Nanobody design against a LysR family transcriptional regulator from Pseudomonas viridiflava

The starting design was a 118-residue nanobody modelled against a mostly helical face of this regulator, with all three CDR loops engaged. Every structure and every change in binding described here was computed, and none was measured.

Target sequence: MINHPQHKKYFAMRRLNLNHLHTFSLVIAHGSFSAAAERLHLTQPAVSLQVRQLEDQLNLRLIERVGKRLKPTSAGGALLQHISRTAAVVEDTLL

Starting nanobody: QVQLQESGGGLVQPGGSLRLSCIASGRTFSILSVGWFRQVPGKERTFVSGILRVFGTTYYVNSVKGRFTISRDRAKNTVYLQMNSLKPEDTAVYYCAAQSITGGSKYWGQGTQVTVSS

Here is the predicted structure of the unmutated complex.
Amino acid sequence: MINHPQHKKYFAMRRLNLNHLHTFSLVIAHGSFSAAAERLHLTQPAVSLQVRQLEDQLNLRLIERVGKRLKPTSAGGALLQHISRTAAVVEDTLL
Amino acid sequence: QVQLQESGGGLVQPGGSLRLSCIASGRTFSILSVGWFRQVPGKERTFVSGILRVFGTTYYVNSVKGRFTISRDRAKNTVYLQMNSLKPEDTAVYYCAAQSITGGSKYWGQGTQVTVSS
């Protein structure tokens, strides 16, 4: 019987944190970790840690710096798009 | 593509109130946030208030906190800006803006004039 370490990776990825997704969305909307931190009443290191934990869980970079601005990577944009589409489907079914 | 249409601007006296509306149509699921910007002639548009589309989190520039309230009606795809305790300094053209999820481009409405005259 062959041991497959991929089992641990799949199970870990199923537990995405909604608070981390919210923090990620707000960082992108403000273009700044410090501005998002002020809005969340958190320190900038705490906001940065939440985004990094999300990235580590997915094993993907979600944010990149382009000049002075923060922008989502292609993976970060895809994540936000999927969340947005899921929210729209739920809204339609709730009447 | 996303289309935005503002309404609700006008002339008011200092201390008065106005409610701006922004109706969005088109591919609204591609939007990260909706917000309001304002522009005085000869100057650049400046941020006033925004709301995340999915999470509903609101945020404001400091000069309007406590006086302005952004809200939404998801059923009507409409975002509102309730402006209370208006000051002459609030006089501007107000633009509704939608920020795309990719963060690259914004969609803009046509603008609505708000004039606060003493």
């Amino acid at each position: 019987m062959i041991n497959h370490p991929q089992h641990k990776k799949y199970f870990a990825m199923r537990r995405l944190n909604l608070n981390h997704l919210h923090t990620f969305s707000l960082v992108i909307a403000h273009g700044s970790f410090s501005a998002a931190a002020e809005r969340l009443h958190l320190t900038q290191p705490a906001v940065s840690l939440q985004v990094r934990q999300l990235e580590d869980q997915l094993n993907l970079r979600l944010i990149e710096r382009v000049g002075k601005r923060l922008k989502p990577t292609s993976a970060g944009g895809a994540l936000l798009q999927h969340i947005s589409r899921t929210a729209a489907v739920v809204e339609d079914t709730l009447l | 593509q996303v289309q935005l249409q503002e309404s609700g601007g006008g002339l008011v006296q200092p201390g008065g109130s106005l409610r701006l509306s922004c109706i969005a149509s088109g591919r609204t699921f591609s939007i990260l946030s909706v917000g309001w910007f304002r522009q005085v002639p000869g100057k650049e548009r400046t941020f006033v208030s925004g709301i995340l589309r999915v999470f509903g989190t609101t945020y404001y520039v400091n000069s309007v906190k406590g006086r302005f309230t952004i809200s939404r009606d998801r059923a009507k795809n409409t975002v509102y800006l309730q402006m209370n305790s208006l000051k002459p300094e609030d006089t501007a053209v107000y633009y509704c803006a939608a920020q795309s999820i990719t963060g690259g481009s914004k969609y803009w409405g046509q603008g609505t004039q708000v004039t606060v005259s003493s």

Numbering runs sequentially along each chain, without an antibody scheme. In CDR1, binder F29 lay against target R85 and L32 against target I28 and A29. In CDR2, L52, F55, T57 and Y59 covered the target helix from L21 to H30, while R53 hydrogen-bonded to target S84 and the T58 backbone to target R39. In CDR3, Q99 met target A29, and I101 rested on target G77, L80 and Q81. Framework R74 formed a salt bridge with target E91. Each step changed the binder and was compared with the incumbent, the best design up to that point.

Step 1 introduced I101V/T102Y in CDR3, and predicted binding improved. The shorter valine kept target G77 and L80 but gave up Q81. T102 had only grazed target K71 and P72, whereas tyrosine settled on G77 and A78, small residues that plausibly leave room for a flat ring. The pair became the incumbent, though neither change could be credited alone.

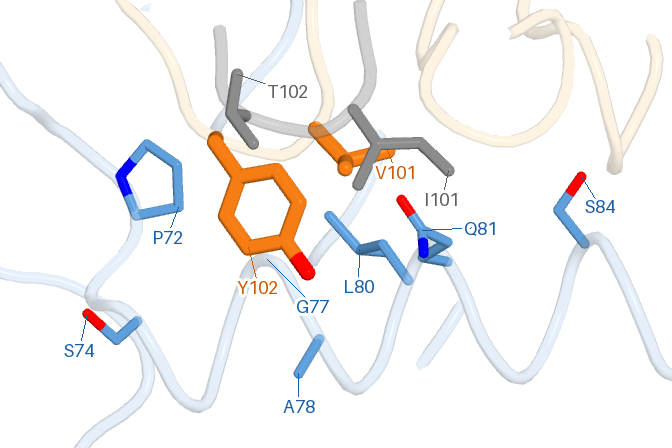
I101V/T102Y near target G77, A78, L80 and Q81, with old side chains gray, new ones orange and target residues blue. Throughout, dashed lines are the polar contacts of just the one model drawn; the discussion ignores those that don't recur across predictions.

Step 2 applied F29D/G103T, and predicted binding went down sharply, with no reliable placement of the binder. The F29 ring had covered target S84, R85 and A88, and G103 had brushed target P72. Aspartate might complement the arginine's charge, but it offers little nonpolar surface, and threonine may have stiffened CDR3.

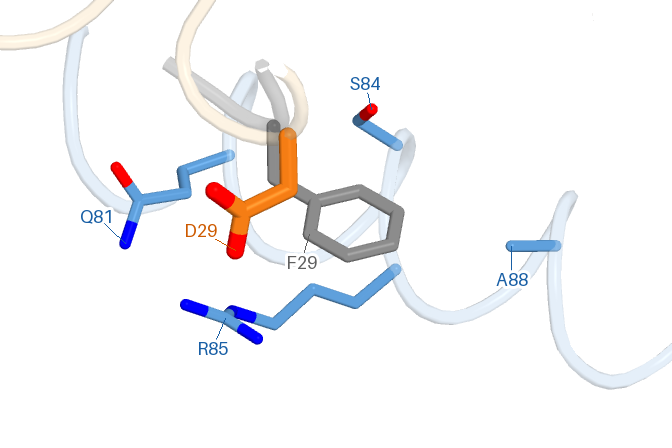
F29D overlaid on the incumbent, near target S84, R85 and A88.

In step 3, the affinity predicted for F29N/Y102F trailed the incumbent's by a wide margin, and the pose was uncertain. Phenylalanine retained the ring that had lain on target G77 and A78, while asparagine removed the one against target R85. The latter looked the harsher change, but they were not separated.

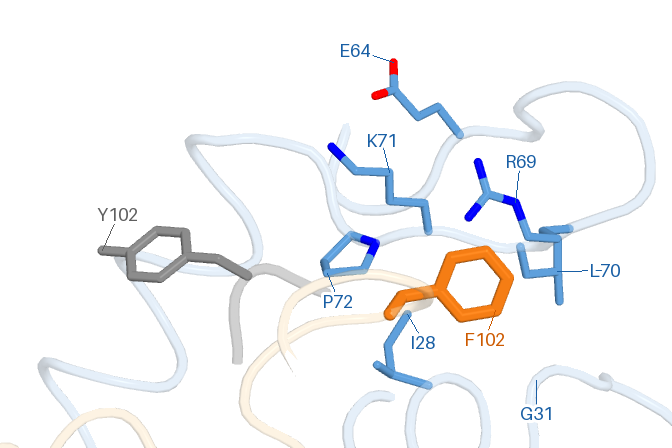
Y102F overlaid on the incumbent, with target I28, K71 and P72.

Once L32V/Y102H was in the sequence at step 4, expected affinity was much lower, and no dependable complex emerged. Binder L32 had bridged two target helices, touching S25, I28, A29 and L80. Valine may have been too short to span them, and histidine offered target G77 and A78 a smaller, more polar ring.

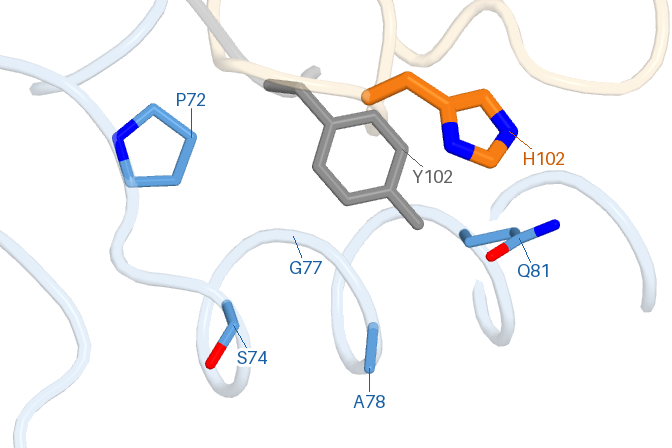
Y102H near target G77, A78 and Q81.

According to the model, F29W/L52W in step 5 greatly decreased binding and left the pose unresolved. Binder F29 had sat against target R85, and L52 against target S25 and L26. Both stayed hydrophobic, so the bulk or shape of tryptophan was a likely problem at one site or both.

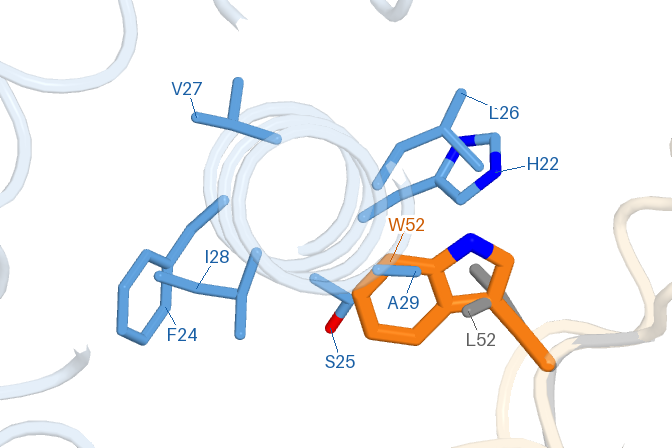
L52W overlaid on the incumbent, near target H22, S25 and L26.

With L52V/V101T in step 6, predicted binding weakened severely, and the binder had no trustworthy position. Valine shortened the side chain that had reached target S25 and L26. Threonine kept the shape of V101 but added a hydroxyl, probably a poor match for target G77 and L80.

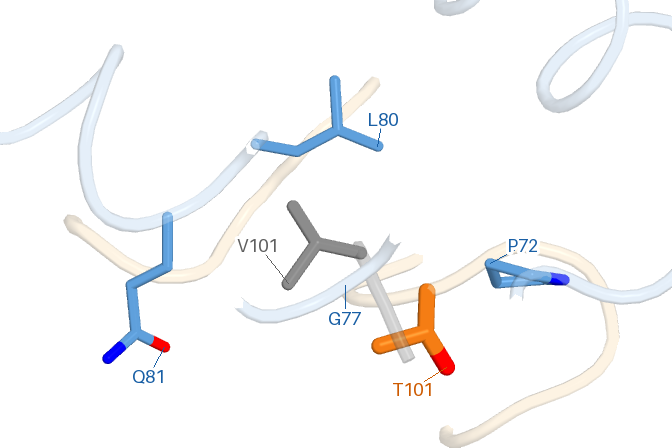
V101T overlaid on the incumbent, near target G77 and L80.

When S30L/G103Y was applied in step 7, computed binding went down. Y103 hydrogen-bonded to target R69 and leaned on K71, while L30 made no lasting contact where serine had grazed target Q81. Binder R53 and V54 also gained contacts, but F29 lost target A88, L32 lost L80 and V101 lost G77. The additions apparently did not repay the lost packing.

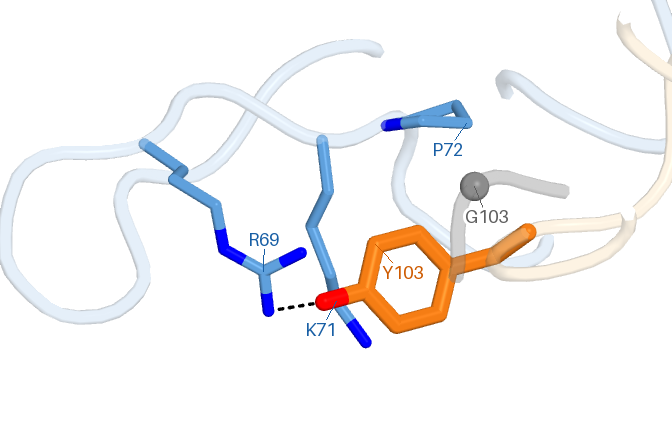
G103Y near target R69, K71 and P72.

The affinity modelled for V54A/Y102T in step 8 fell short of the incumbent's. Position 54 moved from target S84 to I83, which binder F55 also picked up. Threonine failed to replace the tyrosine's contact with target G77 and A78, and binder V101 slipped off G77. This was consistent with a useful ring at 102, although V54A may have contributed.

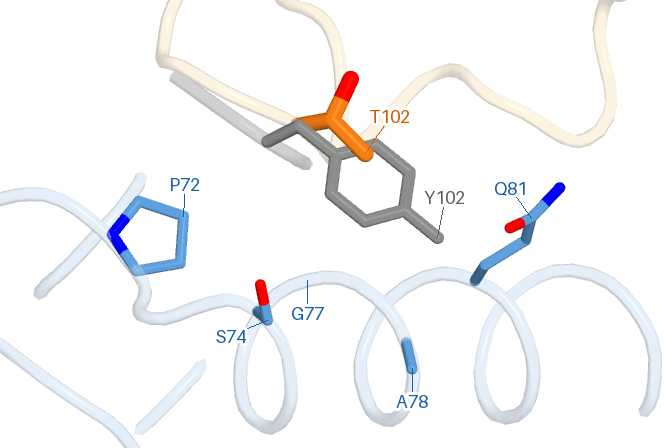
Y102T near target G77, A78 and Q81.

Once L32R/V54P was in place at step 9, predicted affinity was far lower, without a credible pose. Arginine put a charge where leucine had nestled among target I28, A29 and L80. Proline replaced the valine on target S84 and may have distorted CDR2.

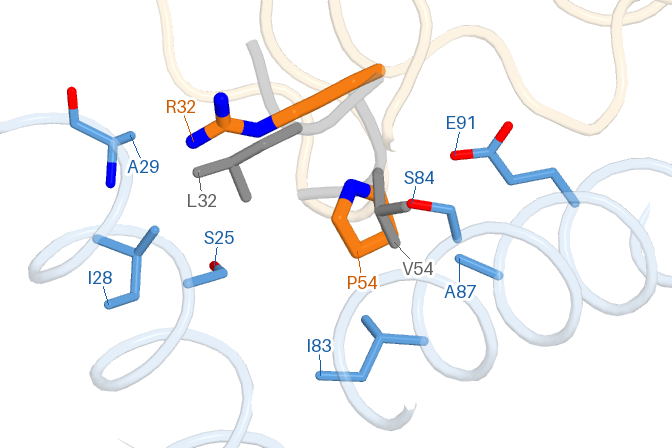
L32R/V54P with target I28, A29, I83 and S84.

In the model, R53L/V54I at step 10 decreased binding heavily and shifted the pose. Isoleucine added target I83 to its S84 contact, but L53 could not make the arginine's hydrogen bond to S84 and found no stable partner. Binder L32 also lost target S25. The extra nonpolar contact seemed a poor trade for these losses.

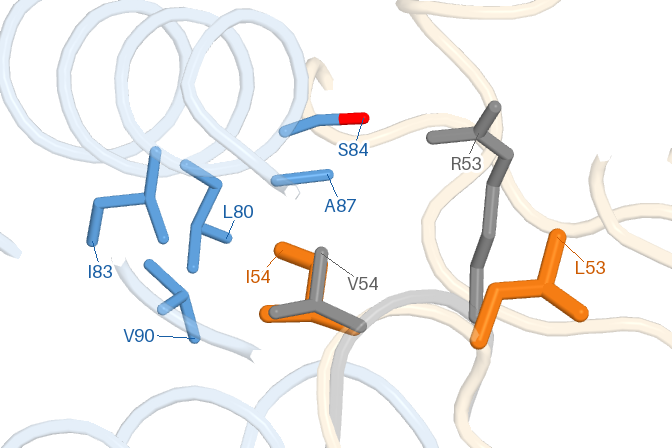
R53L/V54I near target I83, S84 and A87.

With L32F/L52V in step 11, predicted binding weakened greatly, and the pose could not be established. Both leucines had touched target S25. Phenylalanine may have crowded the space between target I28 and L80, while valine may have fallen short of L26.

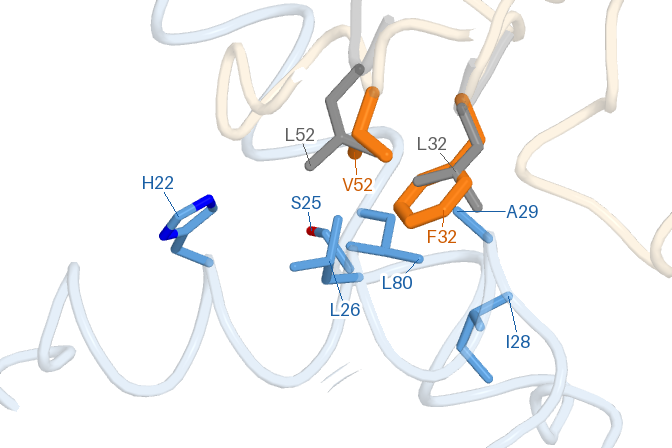
L32F/L52V overlaid on the incumbent, near target S25, L26, I28 and L80.

When R53W/Y102P was applied in step 12, expected binding dropped steeply, leaving no reliable complex. Tryptophan replaced the flexible arginine that had bonded to target S84. Proline removed the aromatic cover from target G77 and A78 and constrained the CDR3 backbone. Either could have been responsible.

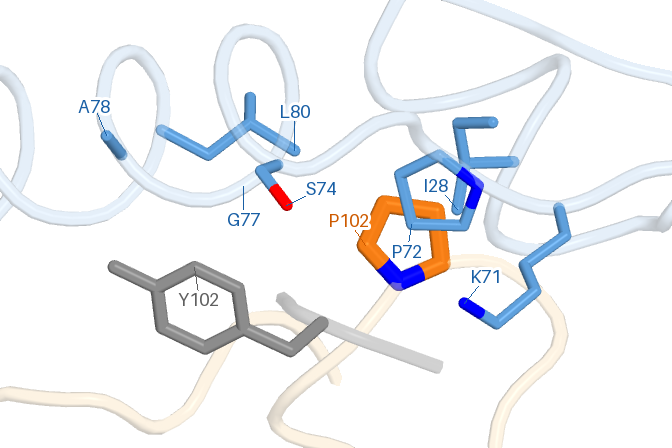
Y102P overlaid on the incumbent, near target G77, A78 and L80.

In step 13, the affinity computed for F55Y/G103S lay far below the incumbent's, and the placement was doubtful. Binder F55 had fitted against target L21, H22 and S25, perhaps with no room for a hydroxyl, and serine removed glycine's flexibility near target P72. The contacts did not explain so large an effect.

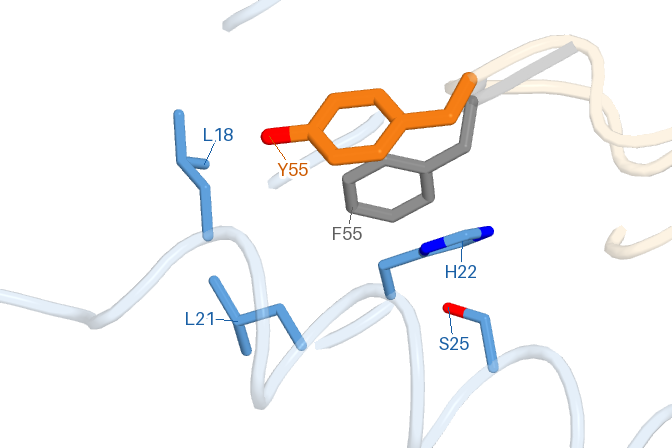
F55Y overlaid on the incumbent, near target L21, H22 and S25.

Once L32F/T58S was introduced in step 14, predicted affinity was much lower, with no settled pose. Binder T58 had bonded to target R39 through its backbone, which serine could in principle also do. Suspicion therefore fell more on the bulky ring at 32, between target I28 and L80.

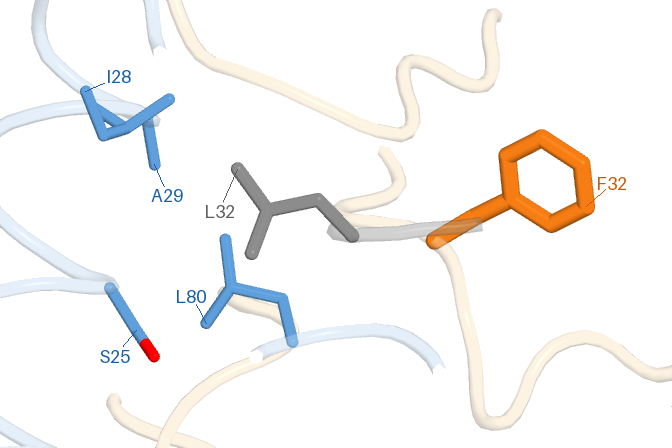
L32F overlaid on the incumbent, near target S25, I28, A29 and L80.

According to the model, V101Y/G103T in step 15 strongly decreased binding, and no convincing pose remained. The site on target G77 and L80 had held isoleucine and valine, so tyrosine may have been too large. Threonine also added a branched side chain near target P72.

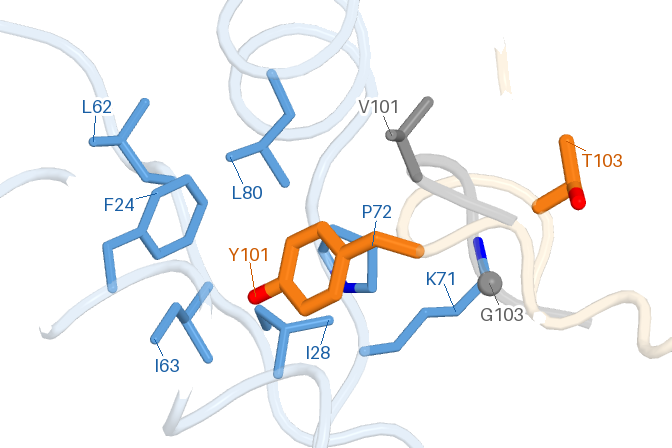
V101Y/G103T overlaid on the incumbent, near target I28, P72 and L80.

With S30L/K106Y in step 16, predicted binding improved. Leucine only skimmed target Q81, as serine had, and neither residue at 106 held a steady target contact. Binder F29 exchanged target A88 for Q81, and V101 lost target G77. These contacts did not explain the gain, which may have come from loop conformation. S30L had also been part of the setback in step 7, so its own value stayed unclear. Both changes were carried forward in the new incumbent.

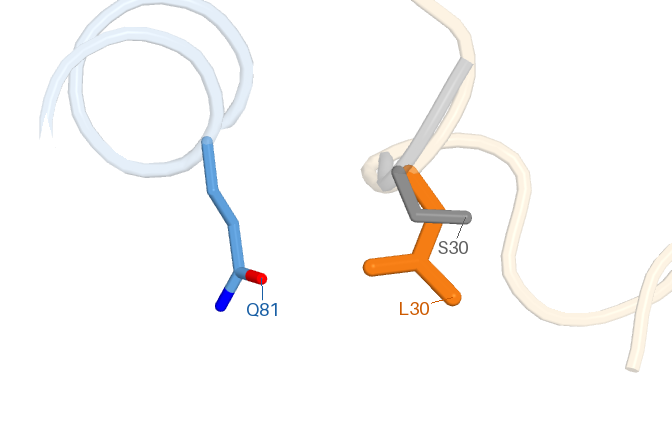
S30L beside target Q81.

When L32N/Q99W was applied in step 17, modelled binding went far down, and the pose became unreliable. Asparagine brought a polar amide to the largely nonpolar site at target I28, A29 and L80. Tryptophan displaced a glutamine that had touched A29 and hydrogen-bonded to the I28 backbone, so both changes probably disturbed the same patch.

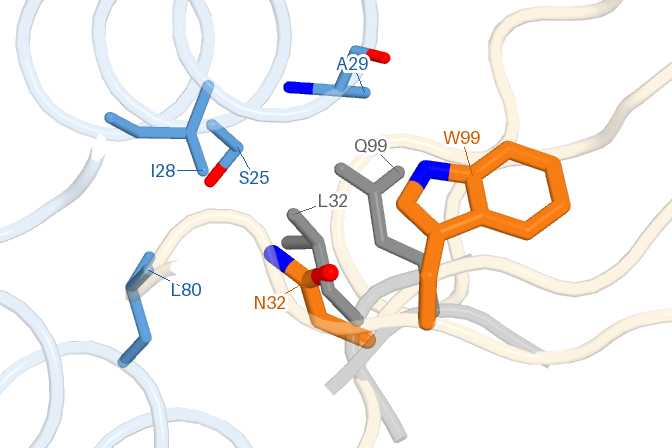
L32N/Q99W overlaid on the incumbent, near target I28, A29 and L80.

In step 18, the affinity predicted for F29Q/L32I trailed the incumbent's badly, with no dependable pose. Glutamine could in principle keep the backbone bond to target S84, but lacked the ring that had lain on Q81 and R85. Isoleucine matched leucine in size but branches earlier, which may have spoiled the fit between target I28 and L80.

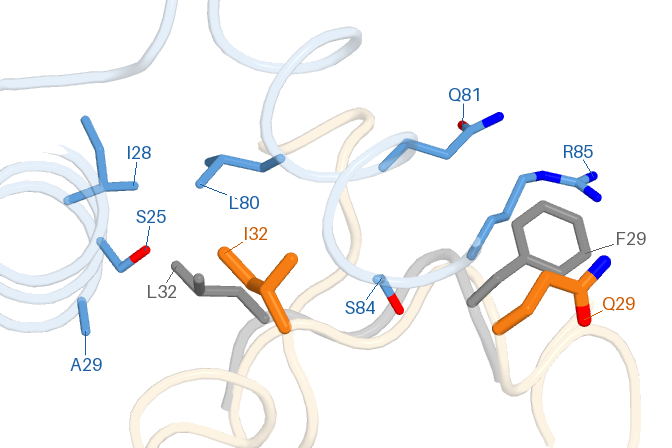
F29Q/L32I overlaid on the incumbent, near target I28, L80, Q81 and R85.

The best design was the incumbent from step 16, carrying S30L/I101V/T102Y/K106Y. It was predicted to bind better than the start, with a confidently modelled interface in which binder Y102 also hydrogen-bonded to target Q81.

Final nanobody: QVQLQESGGGLVQPGGSLRLSCIASGRTFLILSVGWFRQVPGKERTFVSGILRVFGTTYYVNSVKGRFTISRDRAKNTVYLQMNSLKPEDTAVYYCAAQSVYGGSYYWGQGTQVTVSS

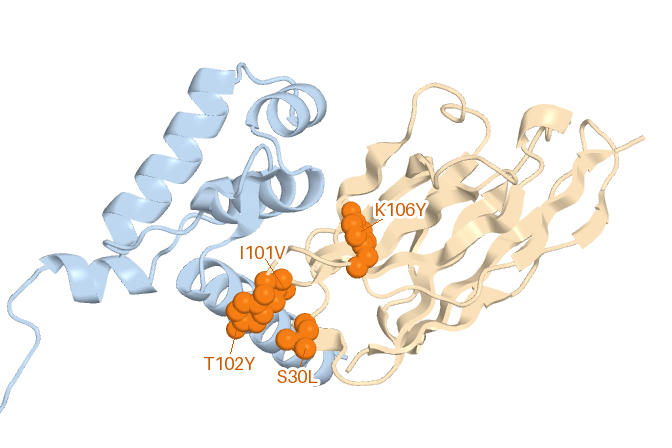
The final complex, with the target pale blue, the binder pale orange and side chains that differ from the start as orange spheres.

The predictions favored closely fitted nonpolar side chains on this target's helices: binder L32 between target I28 and L80, L52 on S25 and L26, F55 on L21 and H22, and F29 on Q81 and R85. In CDR3 they favored a compact aliphatic residue at 101 against target L80, tyrosine at 102 over G77 and A78, and glycine at 103. The polar anchors were binder R53 to target S84, Q99 to the I28 backbone and the T58 backbone to R39, along with T57 to H22 and R74 to E91, which were never varied.

The predictions argued against adding charge, polarity or bulk at the nonpolar sites, shortening the leucines, and trading existing packing or hydrogen bonds for peripheral contacts. Every variant that replaced binder F29, L32, L52 or G103 fared worse. Because changes always came in pairs, these preferences remained inferences, best supported where several different replacements pointed the same way.